Mutating an antibody Fv against a GntR family regulator

The target is a GntR family transcriptional regulator from Streptomycetaceae, possibly just one domain of it. The site is a patch of short strands and their neighbouring loops.

Target sequence: MIDPTSEVPRWRQAHAILVDRIRAGTYPPGSRVPSVVALSEELGISTPTAQKALRQLREDGLTYTVPGFGSYVADRSQA

Starting Fv: VH: QVQLVQSGAEVKKPGASVKVSCKASGYTFTDYAMNWVRQATGQGLEWMGWMIPNNGGTGYAQKFQGRVTMTRNTSISTAYMELSSLRSEDTAVYYCARGGKIRSGPSPALLDVWGQGTTVTVSS VL: QSVLTQPPSVSAAPGQKVTISCSGSSSNIGLIVVYWYQQLPGTAPKLLIYSNSYRASGIPDRFSGSKSGTSATLGITGLQTGDEADYYCGTLDISDGMYRVFGGGTKLTVL

Computed backbone of the complex, before any changes:
Amino acid sequence: MIDPTSEVPRWRQAHAILVDRIRAGTYPPGSRVPSVVALSEELGISTPTAQKALRQLREDGLTYTVPGFGSYVADRSQA
Amino acid sequence: QVQLVQSGAEVKKPGASVKVSCKASGYTFTDYAMNWVRQATGQGLEWMGWMIPNNGGTGYAQKFQGRVTMTRNTSISTAYMELSSLRSEDTAVYYCARGGKIRSGPSPALLDVWGQGTTVTVSS
Amino acid sequence: QSVLTQPPSVSAAPGQKVTISCSGSSSNIGLIVVYWYQQLPGTAPKLLIYSNSYRASGIPDRFSGSKSGTSATLGITGLQTGDEADYYCGTLDISDGMYRVFGGGTKLTVL
Repeated sequence: MIDPTSEVPRWRQAHAILVDRIRAGTYPPGSRVPSVVALSEELGISTPTAQKALRQLREDGLTYTVPGFGSYVADRSQA
Repeated sequence: QVQLVQSGAEVKKPGASVKVSCKASGYTFTDYAMNWVRQATGQGLEWMGWMIPNNGGTGYAQKFQGRVTMTRNTSISTAYMELSSLRSEDTAVYYCARGGKIRSGPSPALLDVWGQGTTVTVSS
Repeated sequence: QSVLTQPPSVSAAPGQKVTISCSGSSSNIGLIVVYWYQQLPGTAPKLLIYSNSYRASGIPDRFSGSKSGTSATLGITGLQTGDEADYYCGTLDISDGMYRVFGGGTKLTVL
């Protein structure tokens, strides 16, 4: 999953995994994405690395954060 | 079975406060946010705020900032909404409604279980 | 003033079909899933549709929901007199903090 020997930074690898999960429907629109702690534990990455990957999802517009609840997959429904 | 039971009707004078209770049963009270929504006679639904029972954190609609306080007592699975400086336009039915599960499940936009409502009448 | 716009009323004969629209913006419906609530006369609202299109438990499949762009639609086919109610769309809005927003409600009359 995460390749420690790759030249691609771990946070970018984690971000790509999350994007793939969203695209594949593993995280459908309106569903929760993992917390920083949960993602860190799952992928074996540091919490700052997990934070950066999750922040990039928000900056991409793929997720939104509800204070006190967590982050959720944006629903950009098409016509 | 999941149930929200609210306190009885209230009649208040302008300038007073009202505190409505909402007792939850049939689920783990601290796992879900509690929301308060009001409805004036013949009008639509108006969200007032939410409260997270686990830590007591709140988020209030801007219209009610400074007048509303949402609290809980986790030992008796009860949420409270207090509205101060009452005016005649605060006359409404006040509902508690269970929000989405905190830290799991679908979007917190969900309000899946509603209390029966508490009528608050503000008149001189 | 509701952030989400619904027609104030709709009507149709028993057995017919109606749709109820809910218009929002990119800070709410365009980003966040939509819920629909039914409020029968004199009762509390009840969840009808969750996450745009999924029926709540016990809701017959003649109720449907959909979303396109910044608008959502509730569809009701095979209208029955027991469907007379107020219908509300709801979601979150992130434009000025995080708020729950509702449509103004639509009164359905079955003639």

Each chain is numbered sequentially. Binder residues are marked heavy or light, and unmarked residues belong to the target. All structures and binding changes here are computational predictions, not observations.

At the start, heavy A33, heavy W50, heavy I52, heavy I102 and heavy P108 surround target F69. The light chain covers target P29, G30 and Y64 and makes polar contacts with D75. Each mutant is built on the best design so far, called the parent.

1. Heavy W50Y with heavy S107P ranks worse than the parent. The tryptophan lies against V66 and F69, while the serine hydrogen-bonds to Y64 and the G30 backbone. Proline lacks both a hydroxyl and a backbone NH, which could matter, but the mutant cannot be placed reliably enough to tell.

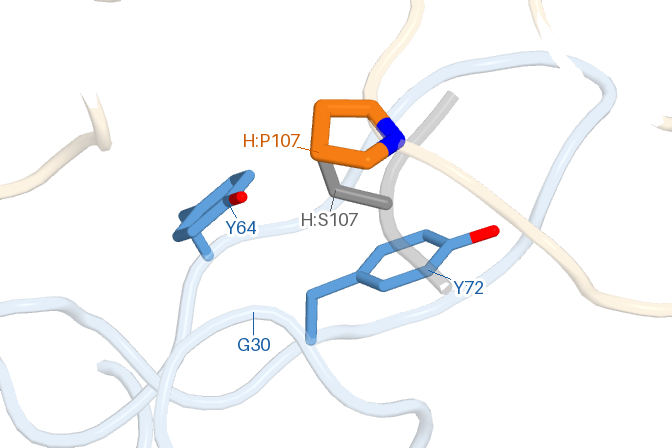
Heavy S107P near target G30, Y64 and Y72, with the old side chain gray, the new one orange and target residues blue. Here and below, any dashes link polar atoms that lie close in one sampled model; only those that persist from model to model count as bonds in the text.

2. Heavy A33V with heavy R103T leaves computed binding about unchanged, and the parent stays. Valine meets F69 as alanine does. Threonine only grazes R32, losing a backbone hydrogen bond, and heavy S107 trades its G30 packing and Y64 hydrogen bond for contact with Y72. The lost interactions appear either minor or compensated.

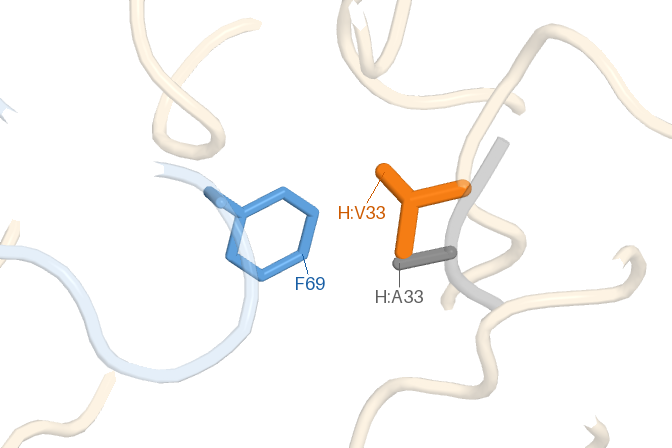
Heavy A33V beside target F69.

3. Light I32M is expected to enhance affinity, and this mutant becomes the parent. Both side chains rest on Y64, and the hydrogen bond from heavy S107 to that tyrosine disappears. Flexible, unbranched methionine may fit the ring more comfortably, though the contacts alone do not explain the gain.

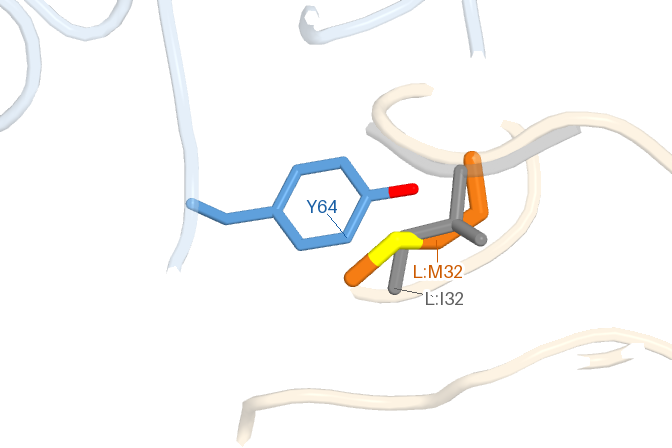
Light I32M beside target Y64.

4. With heavy S107Y and light M98D, computed binding goes down. Tyrosine keeps the backbone hydrogen bond to G30 and adds packing there. Aspartate, however, gives up methionine's hold on V66 and P67. A short, charged group suits that nonpolar surface poorly, making it the likelier cause, although neither mutation is tested alone.

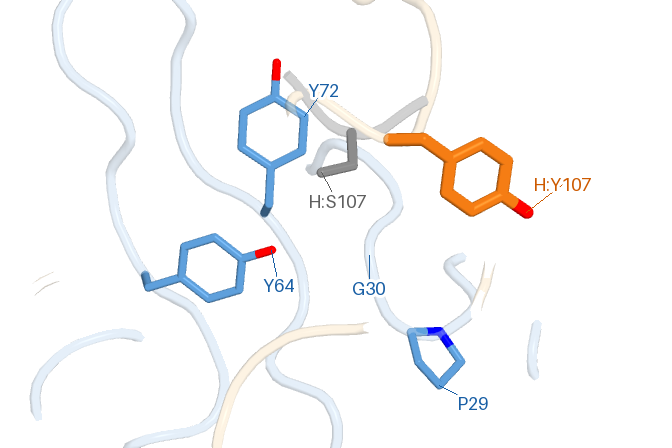
Heavy S107Y with target P29, G30, Y64 and Y72.

5. Heavy P106D plus the reversion light M32I is predicted to be harmless, with no gain to carry forward. Aspartate, like the proline, hardly reaches the target, and isoleucine still meets Y64. Light L31 shifts from R76 to Y64, and light V33 loses G30. Either methionine's advantage depends on context or the aspartate offsets its removal.

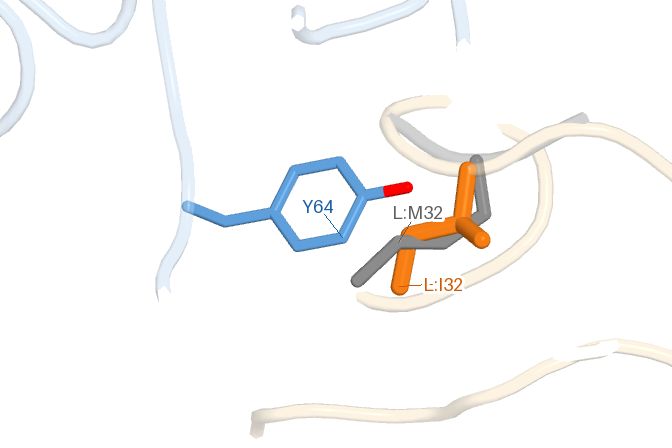
Light M32I next to target Y64.

6. Combining heavy I52F and light M32K is expected to reduce affinity. The partners stay the same: G68 and F69 for phenylalanine, Y64 for lysine. The contacts therefore leave the drop unexplained, although a bulkier ring or a partly buried charge could each carry a cost.

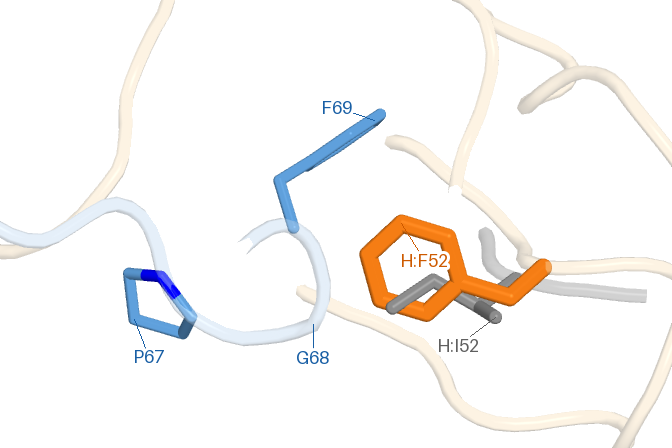
Heavy I52F with target P67, G68 and F69.

7. The mutant carrying light G30A and light V33I ranks worse. Alanine remains at the fringe of D75 and R76, and isoleucine keeps valine's contacts with target P29, G30 and D75. Farther away, light M98 loses P67. The added bulk finds no new partner and may nudge the light chain out of position.

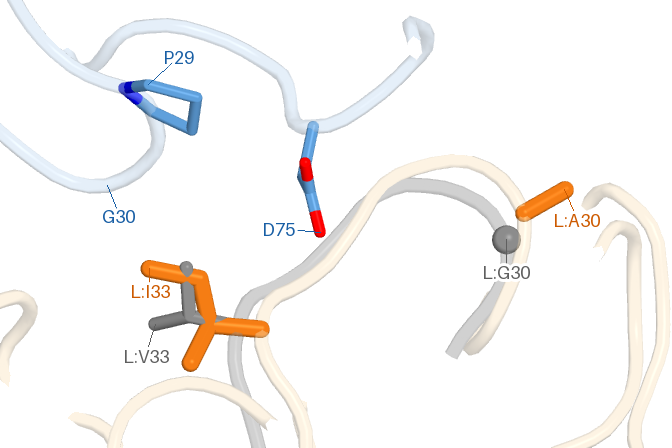
Light V33I and light G30A with target P29, G30 and D75.

8. Computed binding goes down sharply with heavy P108V and light V33T. In the parent, the proline nestles among V66, F69 and Y72, and the valine covers target P29, G30 and D75. The mutant has no dependable modelled arrangement. Freeing the heavy loop's backbone and putting a hydroxyl into a packed light-chain position are both plausible penalties.

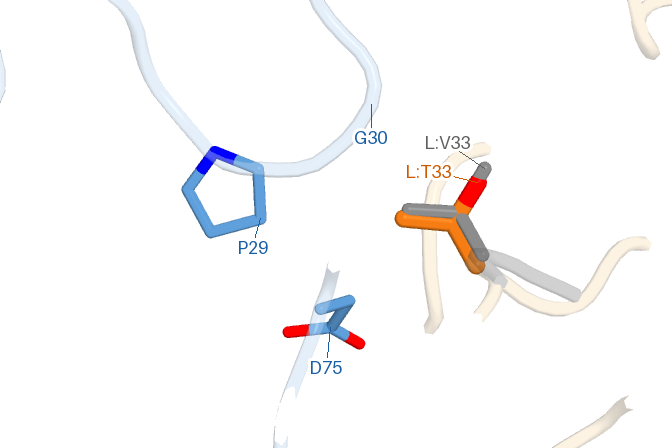
Light V33T with target P29, G30 and D75.

9. Heavy R103E together with heavy G105Y is predicted to be harmful. Glutamate could in principle pair with R32, but it stays as marginal as the arginine and forms no salt bridge. Tyrosine adds packing against S31, where glycine only skims R32 and Y72. That contact may not repay the loss of glycine's backbone freedom.

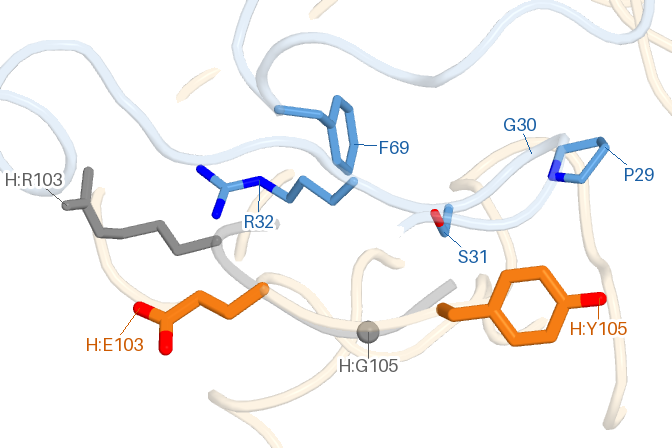
Heavy G105Y and heavy R103E with target P29, G30, S31, R32 and F69.

10. Heavy W50Y paired with heavy I102V ranks worse. Tyrosine keeps F69 and hydrogen-bonds to the P67 backbone, but it loses V66, and light M98 comes away from P67. Heavy position 102 only brushes F69 before and after, so suspicion falls mainly on the smaller aromatic ring.

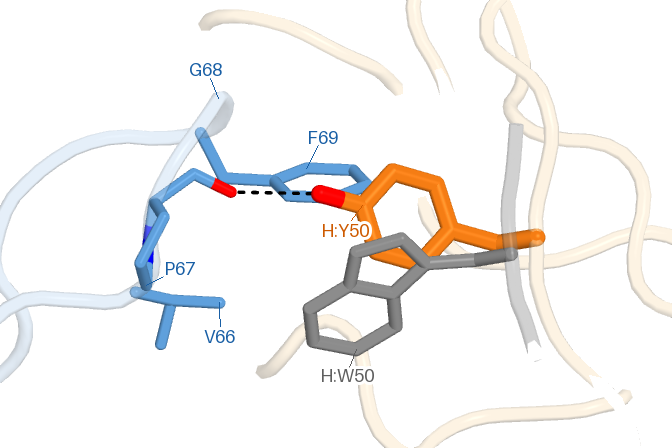
Heavy W50Y with target V66, P67, G68 and F69.

11. Heavy P108N with light L31N is expected to reduce affinity greatly. The parent's proline contacts V66, F69 and Y72, while the leucine leans on R76 and bonds backbone to backbone with D75. The mutant's placement is too uncertain to read new contacts. Polar asparagine seems a poor substitute at either spot, and both mutants lacking this proline fare badly.

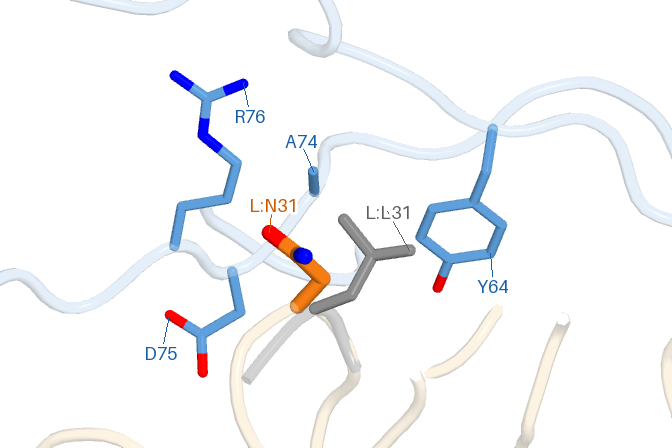
Light L31N, laid onto the earlier design's pose, with target Y64, A74, D75 and R76.

12. Heavy I52Y alone makes computed binding go down. Tyrosine retains isoleucine's contacts with G68 and F69 and even adds a hydrogen bond to the P67 backbone. Taken with the earlier phenylalanine mutant, this suggests that side-chain shape matters more here than an extra polar contact.

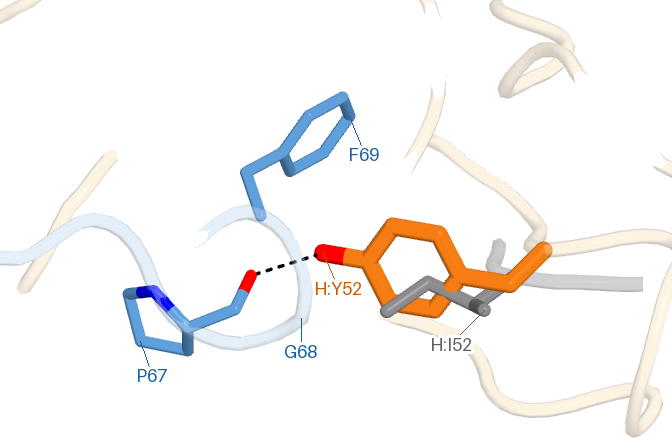
Heavy I52Y with target P67, G68 and F69.

13. On its own, heavy W50Y is predicted to be harmful. Contact with F69 survives, but V66 is lost, and light M98 again loses P67. Tryptophan's larger ring system probably bridges V66 and F69 in a way tyrosine cannot, which may also contribute to the results for mutants 1 and 10.

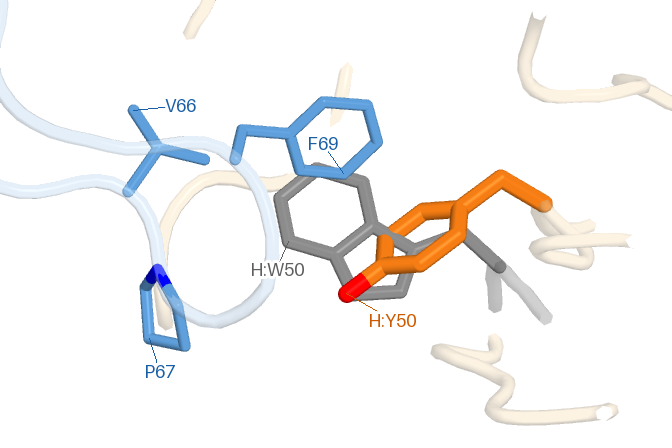
Heavy W50Y with target V66, P67 and F69.

14. With heavy R103K and heavy P106I, computed binding goes up, and both mutations join the parent. Lysine stays at the edge of R32, and isoleucine at the edge of G30 and Y72, much like the residues they replace. The contacts offer no explanation. Removing the proline might let the loop settle differently, but the two effects cannot be separated.

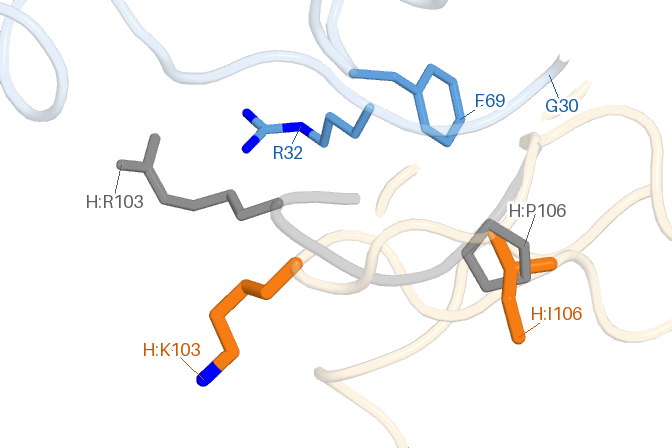
Heavy P106I and heavy R103K with target G30, R32 and F69.

15. Heavy I52L plus heavy G105Y ranks far worse. Leucine still meets G68 and F69. Tyrosine keeps the backbone hydrogen bond that glycine makes with R32 in this parent and adds S31, but heavy I102 loses F69. Altered branching beside F69, a bulky replacement for glycine, or both may disturb the packing around that ring.

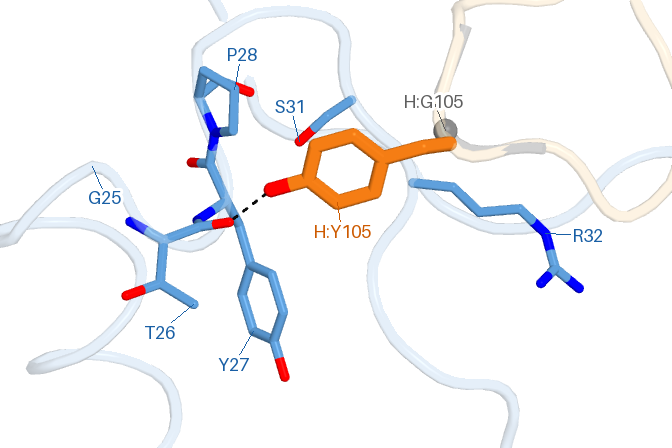
Heavy G105Y with target G25, T26, Y27, P28, S31 and R32.

16. Heavy I52Y and heavy I102Y together are predicted to be very harmful. The first tyrosine again bonds to the P67 backbone while keeping G68 and F69. The second abandons isoleucine's packing against F69 and scarcely reaches G68. Heavy I52Y is already unfavourable alone in an earlier parent, and another large ring nearby may compound the problem.

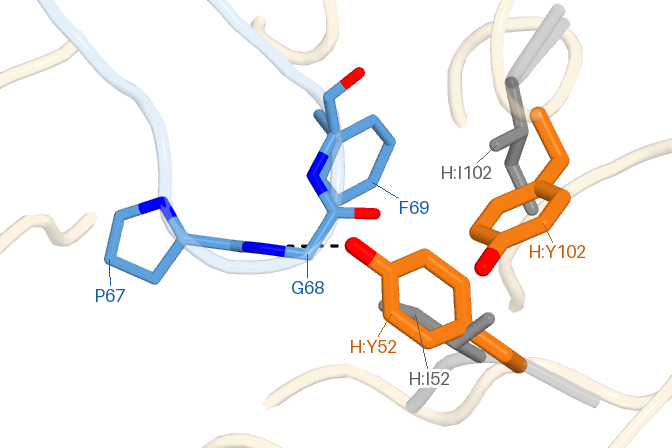
Heavy I52Y and heavy I102Y with target P67, G68 and F69.

17. Heavy G99N with light R100N is expected to enhance affinity greatly, and both are kept. Neither original residue has a lasting target contact, and afterwards only the heavy-chain asparagine grazes F69. The larger changes are nearby: heavy I102 moves from F69 to S31, heavy I106 takes up F69, and heavy K103 reaches P28. The benefit looks indirect, perhaps a reshaping of CDR-H3, and cannot be assigned to either mutation alone.

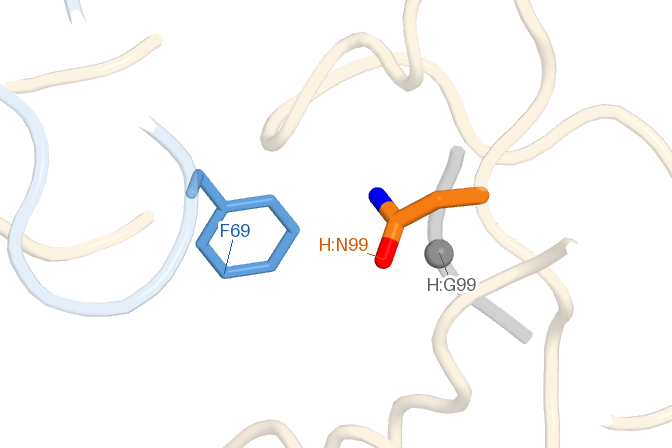
Heavy G99N beside target F69.

Mutant 17 is the best design overall. It carries light I32M, light R100N, heavy G99N, heavy R103K and heavy P106I, ranks far better than the start, and has a confidently predicted interface.

Final Fv: VH: QVQLVQSGAEVKKPGASVKVSCKASGYTFTDYAMNWVRQATGQGLEWMGWMIPNNGGTGYAQKFQGRVTMTRNTSISTAYMELSSLRSEDTAVYYCARNGKIKSGISPALLDVWGQGTTVTVSS VL: QSVLTQPPSVSAAPGQKVTISCSGSSSNIGLMVVYWYQQLPGTAPKLLIYSNSYRASGIPDRFSGSKSGTSATLGITGLQTGDEADYYCGTLDISDGMYNVFGGGTKLTVL

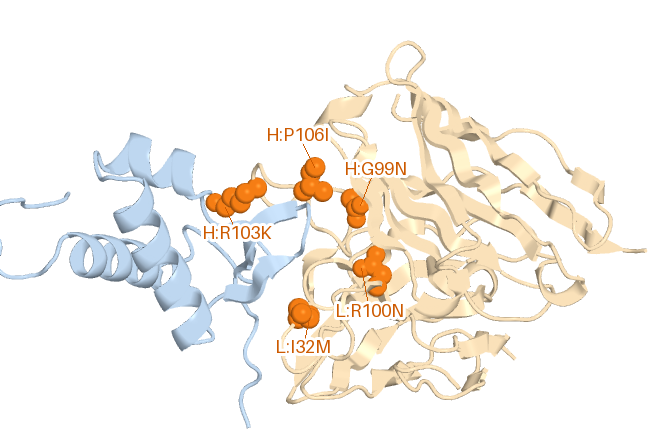
The final complex, with the target pale blue, the binder pale orange and side chains that differ from the start as orange spheres.

For this target, the predictions favor a closely fitted nonpolar surface around V66 and F69. That means a broad tryptophan at heavy 50, isoleucine at heavy 52 and proline at heavy 108, supported by heavy I106, light M98 and a small residue at heavy 33. Target Y64 takes hydrophobic partners, light M32 and light L92, while compact light V33 covers P29 and G30. Target D75 is held by the light L31 backbone, a hydrogen bond from light N52 and a salt bridge from light K67, though the last two are never varied.

The clearest things to avoid are tyrosines at heavy 50 and heavy 52, each tested alone. Paired mutations also argue, less directly, against replacing heavy P108, putting tyrosine at heavy 105, or placing charge at light 32 or light 98. An added hydrogen bond is no guarantee of better computed binding, and the predictions favor keeping the packed core while varying the CDR3 positions around it that have little direct contact with the target.